Scientist: Which surface does the nanobody cover on this bacterial PglD N-terminal domain-containing protein? Here are the sequences, numbered sequentially along each chain rather than by an antibody scheme.

Target: MNKINIVICGISDAAEIFYLATIESGLIVAGVVDDSMAGKKWLNFPVNEVASLKDNTKYDFIIIGDIDNCYELAKQLSDLSISDDMYQVCTGLTD

Starting binder: QVQLQESGGGLVQAGGSLRLSCAASGRTLSANIVGWFRQAPGKEREFVAAIAVRGGTPYDADSVKGRFAISRDNAKNTVYLQMNSLKPEDTAVYYCAAIRLRVPYEIFLLKLYWGQGTQVTVSS

The predicted pose of the binder on its target:
Amino acid sequence: MNKINIVICGISDAAEIFYLATIESGLIVAGVVDDSMAGKKWLNFPVNEVASLKDNTKYDFIIIGDIDNCYELAKQLSDLSISDDMYQVCTGLTD
Amino acid sequence: QVQLQESGGGLVQAGGSLRLSCAASGRTLSANIVGWFRQAPGKEREFVAAIAVRGGTPYDADSVKGRFAISRDNAKNTVYLQMNSLKPEDTAVYYCAAIRLRVPYEIFLLKLYWGQGTQVTVSS
């Protein structure tokens, strides 16, 4: 079975637990995007701009790793014409 | 509906120890990772420690490495955070968190659950 490739979008202190959940589930972290960290490294991943996801399609799902800013990040993904089935808005928020 | 419940917080002198507990129920029983975050007044919430439910692999933040130990009792569905050599800067509300991540048949299902928090106060 092919491994599923995940991009983590948005780095916060909560992003690390999303990373851990990904690797412990047997999934691959294929990339990390965050505009404030672009050009730097996070957990030994090079961090790219969020907009890079428009040109790089080598991923299966996006985890929004910054829950405090999840609606803004979801809007950015939508503005890039990334299908809304590629990510979940605000995992962990309750209605 | 309570799915994560923390206990074991309180007031302790610097150098002392506390053990926090996080009891899981409902959907959090199928979590991949259970862990602890903390938030001190006026500061951002920060990762403390986590344990992989399958296999029991622990992960620690550098700020607590060697002082805190996370463990899990599978029979009780309870995760423990043993906190030793406590310092005043460990004072915070400690939150249990659980992540359930499933990808059945190309359906991405990620849910993060939070407990209500338990106060830890370390006096000098």

Colleague: It covers a helical stretch from A14 to S25 and a neighbouring hydrophobic patch around the strand residues F61 and I63. The binder's CDR1, CDR2 and framework meet the helix, while CDR3 reaches across both areas. All structures and binding effects here are computed, so they await experimental confirmation.

Scientist: What happens with A52H in CDR2?

Colleague: It underperforms the starting sequence in silico. The binder's A52 rests against the target's E24, and with histidine there is no reliable model of the complex. The ring may be too bulky for that space.

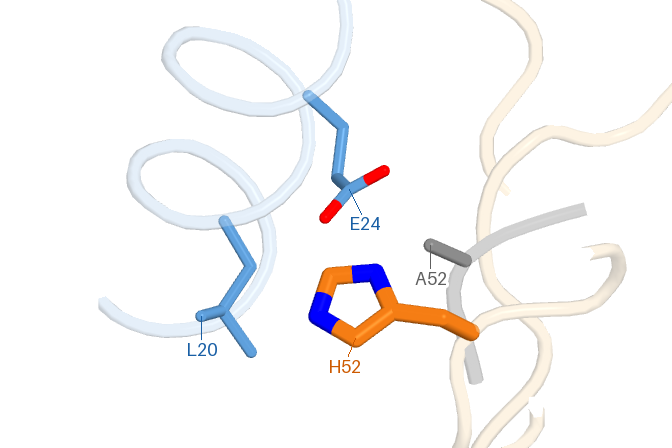
A52H near target L20 and E24, with the old side chain gray, the new one orange and target residues blue. Throughout, dashed lines are the polar contacts of just the one model drawn; some don't hold up in repeat predictions, and the text doesn't count them.

Scientist: And I33L in CDR1, with F108Y and L109V in CDR3?

Colleague: Predicted binding is reduced. In the parent sequence, I33 lies against target I17, L20, A21 and E24, F108 covers F61, I63 and Q88, and L109 grazes Q88. The mutant's placement is uncertain, and no substitution can be singled out.

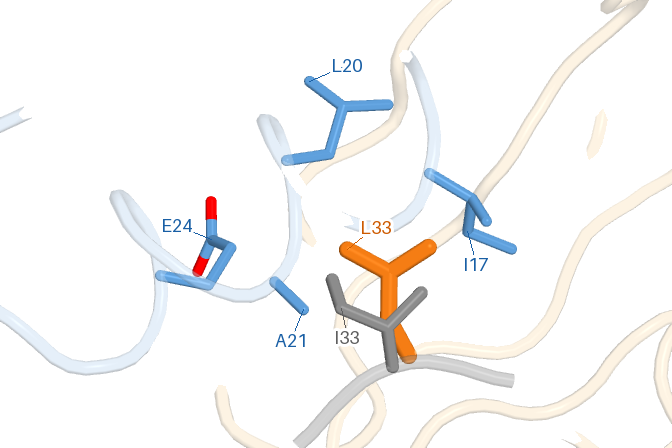
I33L with target I17, L20, A21 and E24.

Scientist: How about A97Y, at the base of CDR3?

Colleague: That comes out behind in the prediction. Alanine just brushes target I17, and tyrosine leaves no dependable binding arrangement. A light contact need not mean spare room for a large ring.

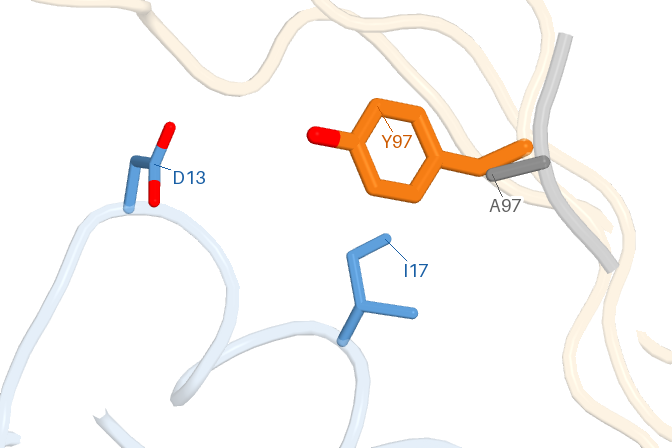
A97Y beside target D13 and I17.

Scientist: What does L112Q in CDR3 do?

Colleague: Predicted binding is essentially unchanged. Leucine touches target F18 and I67, while the polar glutamine keeps only I67. Gains elsewhere, such as binder L101 reaching T22, may offset losses like binder N32's hydrogen bond to S25. The starting sequence remains the parent.

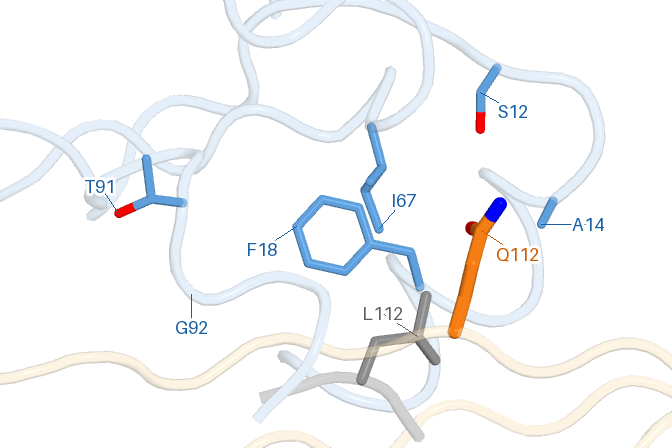
L112Q among target residues including F18 and I67.

Scientist: And E106R, in the same loop?

Colleague: The predicted effect is positive, so this becomes the parent sequence. Glutamate only skims target F61, whereas arginine lies against I4 and forms a salt bridge with D60. Reversing the charge beside an acidic residue plausibly explains the gain. Binder F108 also picks up a backbone hydrogen bond to Q88.

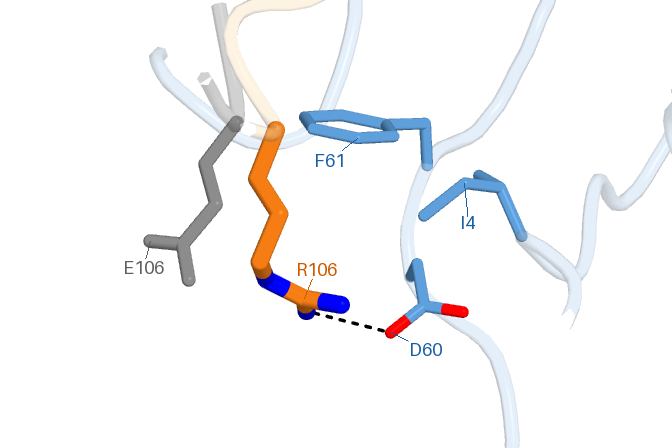
E106R with target I4, D60 and F61.

Scientist: What about I99V, V103G and L110R, all in CDR3?

Colleague: The mutant underperforms the new parent in silico, and the binder shifts on the target. Position 99 keeps target I17 but loses F18 and A21, and glycine gives up V103's contacts with I4 and L27. L110 sits against F18, I63 and C90 with a backbone hydrogen bond to Q88, while arginine merely grazes L93. Lost hydrophobic packing is the likely cost, though its source isn't isolated.

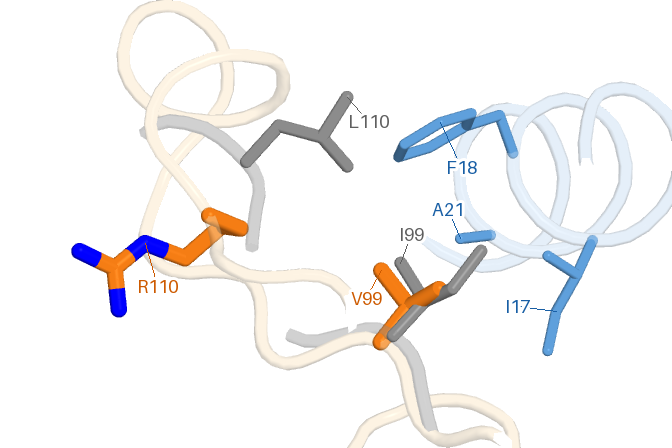
L110R and I99V with target I17, F18 and A21, the old binder overlaid on the new pose.

Scientist: Suppose CDR3 gets L101G and L110M.

Colleague: Predicted binding is reduced. L101 covers target A21, S25 and L27, and glycine, lacking a side chain, makes no lasting contact. Methionine retains F18, I63 and the Q88 hydrogen bond but loses C90. I suspect the glycine, although the substitutions aren't separated.

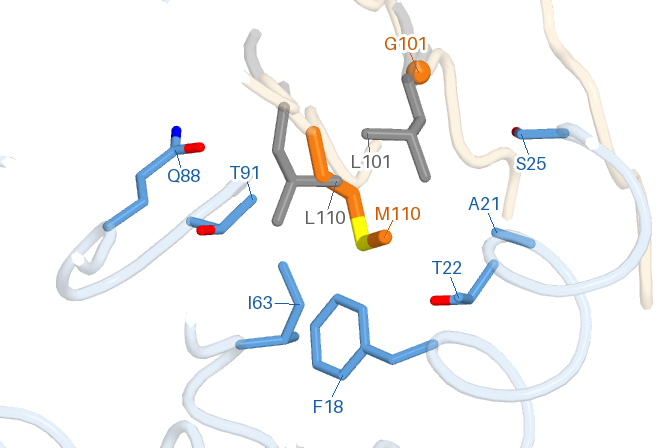
L110M and L101G near target residues including F18, A21, S25 and I63.

Scientist: How do I33M, F108H and L110I fare?

Colleague: They come out behind in the prediction. M33 and I110 keep the contacts of the residues they replace. H108 holds only target F61, losing I6, I63 and the backbone hydrogen bond to Q88. A more polar ring may suit this hydrophobic patch poorly, but the others could contribute.

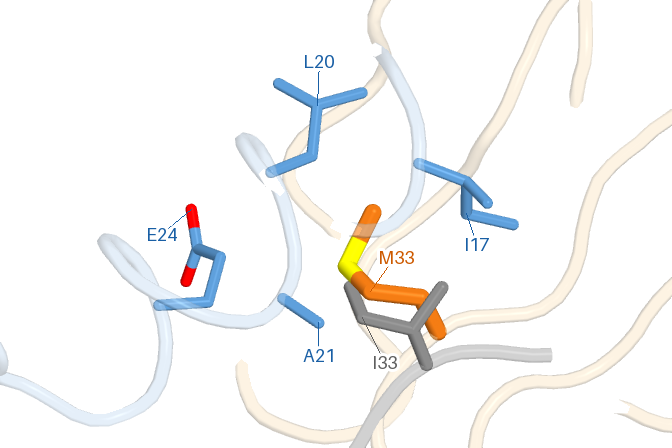
I33M against target I17, L20, A21 and E24.

Scientist: And I33V alone?

Colleague: It performs about the same in silico, and the parent stays. Valine still reaches target I17, L20, A21 and E24, so isoleucine's extra carbon appears dispensable.

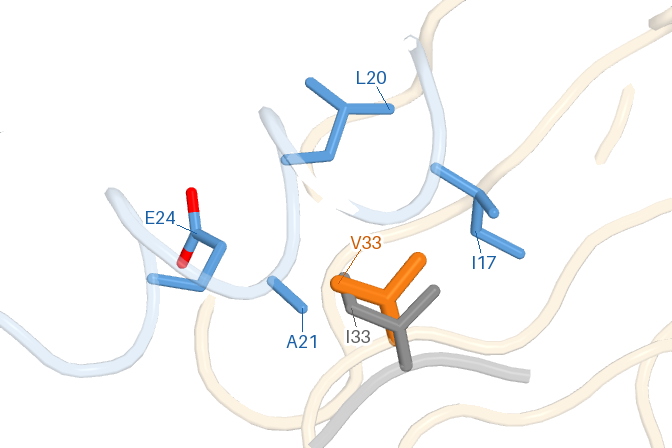
I33V with target I17, L20, A21 and E24.

Scientist: What comes of Y59V in CDR2, with I99V and R106V?

Colleague: The predicted effect is strongly negative, with no trustworthy model of the complex. In the parent, Y59 touches target L20 and hydrogen-bonds to E24, I99 meets I17, F18 and A21, and R106 pairs with D60. Valine's side chain can supply neither the hydrogen bond nor the salt bridge, which may account for the drop.

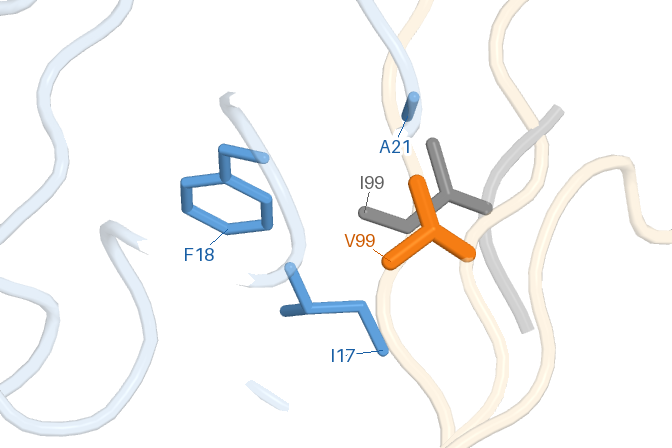
I99V near target I17, F18 and A21.

Scientist: And R54K in CDR2, with Y105E in CDR3?

Colleague: This mutant outperforms the parent in silico, and both substitutions carry forward. Position 54 only brushes target E24 either way, and neither residue at 105 holds a contact, so the local contacts don't explain it. In the binder's framework, F37 and R45 gain contact with target D13, R45 through a salt bridge. That bridge also appears in mutants that fall behind, so it cannot ensure a gain.

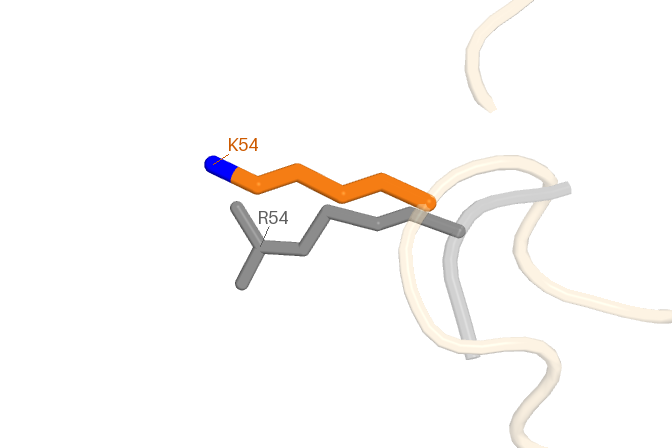
R54K, with no target residue close enough to be drawn.

Scientist: What does A52Y do?

Colleague: It comes out far behind in the prediction. Alanine's contact with target E24 gives way to an uncertain placement of the binder, as with histidine. Both results suggest that this position has no room for a ring.

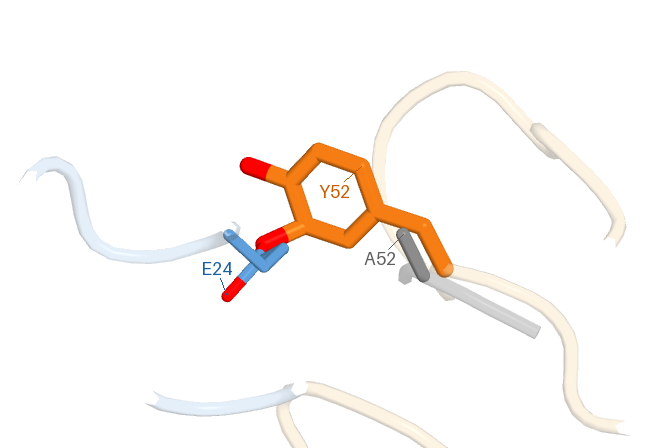
A52Y beside target E24.

Scientist: How about I99V, I107Y and F108L?

Colleague: Predicted binding is greatly improved, making this the parent sequence. V99 keeps target I17, F18 and A21, and position 107 still just grazes F61. L108 retains F61 and I63 but loses I6 and the Q88 hydrogen bond, while binder L101 gains T22. Smaller hydrophobic side chains might let the loop settle better, but the contacts don't explain so large a gain. I99V also occurs in mutants that underperform, so the credit belongs to the combination.

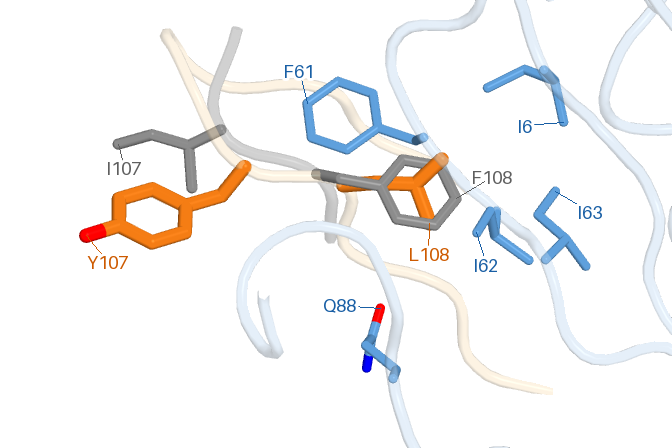
F108L and I107Y near target I6, F61, I62, I63 and Q88.

Scientist: And L110H by itself?

Colleague: The predicted effect is negative. Histidine keeps leucine's contacts with target F18 and I63 and its backbone hydrogen bond to Q88, and even adds L93. Touching more residues is no guarantee of a better fit, and a polar ring probably matches these hydrophobic neighbours less well.

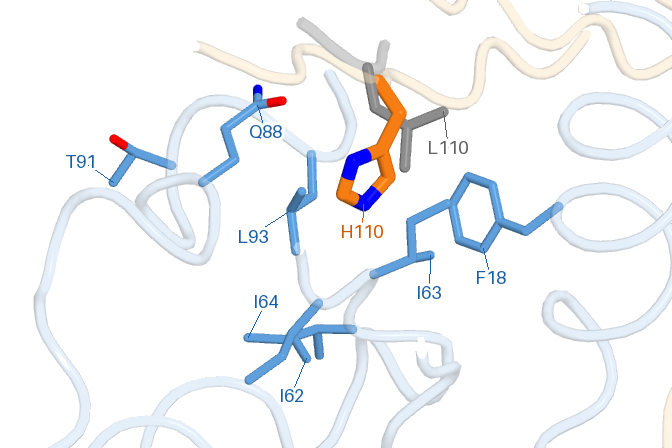
L110H among target residues including F18, I63, Q88 and L93.

Scientist: What about G35Y in CDR1, with L110R?

Colleague: It underperforms by a wide margin in silico, and the binder can't be placed reliably. G35 lies just within reach of target I17, where tyrosine may crowd the interface. Arginine would bring a charge to leucine's place against F18 and I63. Either could be responsible.

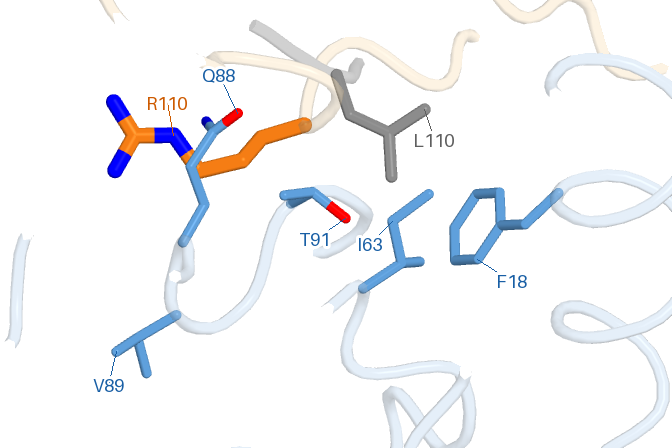
L110R near target F18, I63 and Q88, with the mutant overlaid on the parent's pose.

Scientist: And I33V, with T57E in CDR2 and A97P?

Colleague: Predicted binding is sharply reduced. V33 keeps target I17, L20 and A21, and P97 brushes I17 as alanine does. Position 57 loses its faint contact with E24, and binder Y59 stops packing against E24 too. Since I33V alone is neutral in an earlier parent, I suspect repulsion between E57 and E24, or proline straining the base of CDR3.

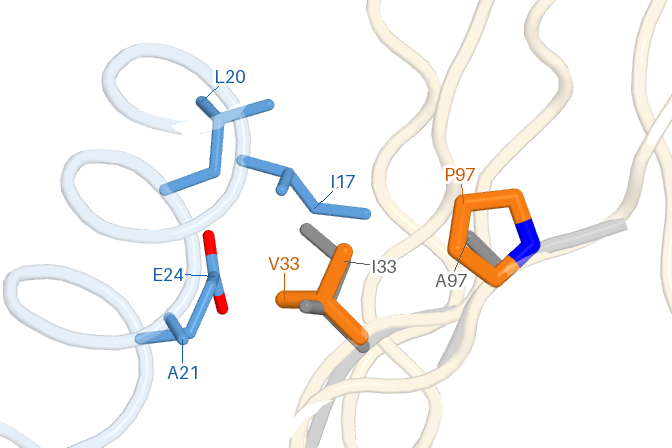
I33V and A97P with target I17, L20, A21 and E24.

Scientist: What happens with Y107R and Y113M in CDR3?

Colleague: They come out about level in the prediction, so the parent stays. Arginine skims target F61 as tyrosine does, and methionine loses only a marginal contact with D95. Both positions seem peripheral.

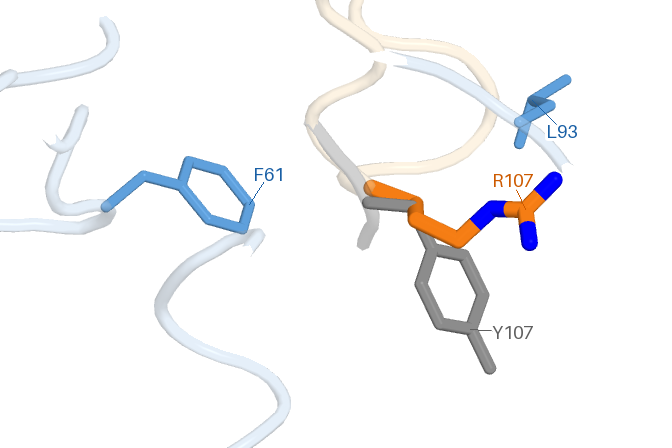
Y107R near target F61 and L93.

Scientist: Which design is best overall?

Colleague: The one carrying R54K, I99V, Y105E, E106R, I107Y and F108L. It comes out far ahead of the start in the prediction, with a confidently modelled interface.

Its sequence is: QVQLQESGGGLVQAGGSLRLSCAASGRTLSANIVGWFRQAPGKEREFVAAIAVKGGTPYDADSVKGRFAISRDNAKNTVYLQMNSLKPEDTAVYYCAAVRLRVPERYLLLKLYWGQGTQVTVSS

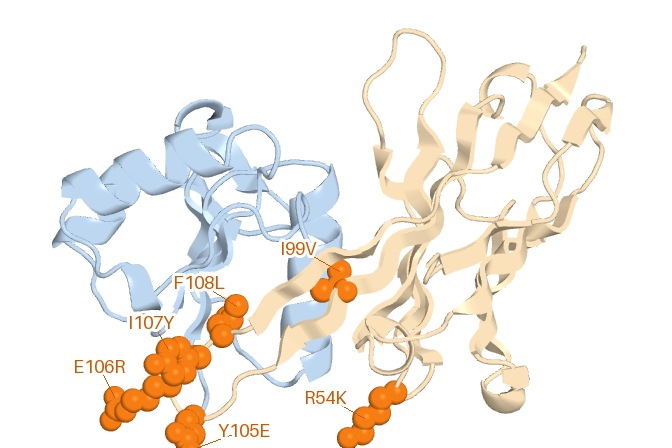
The whole final complex, with the target pale blue, the binder pale orange and side chains that differ from the start as orange spheres.

Scientist: So what does this target want from a binder?

Colleague: The predictions favor hydrophobic side chains of moderate size at the centre. Binder I33 and V99 cover the helix around target I17 and A21, with valine also tolerated at 33. L101 and V103 reach L27, while L108 and L110 cover the patch formed by F18, F61 and I63. Position 112 touches F18 too, but accepts glutamine.

Around that centre, the modelled polar links join binder N32 to S25, Y59 to E24, R45 to D13, K111 to D95 and the L110 backbone to Q88. Arginine is favored over glutamate at 106, although its D60 bridge isn't among the final model's contacts.

The clearest things to avoid are rings at 52, tyrosine at 97 and histidine at 110. On evidence from combined substitutions only, the predictions also discourage glycine at 101 or 103, more polar rings at 108, arginine at 110, tyrosine at 35, and pairing glutamate at 57 with proline at 97.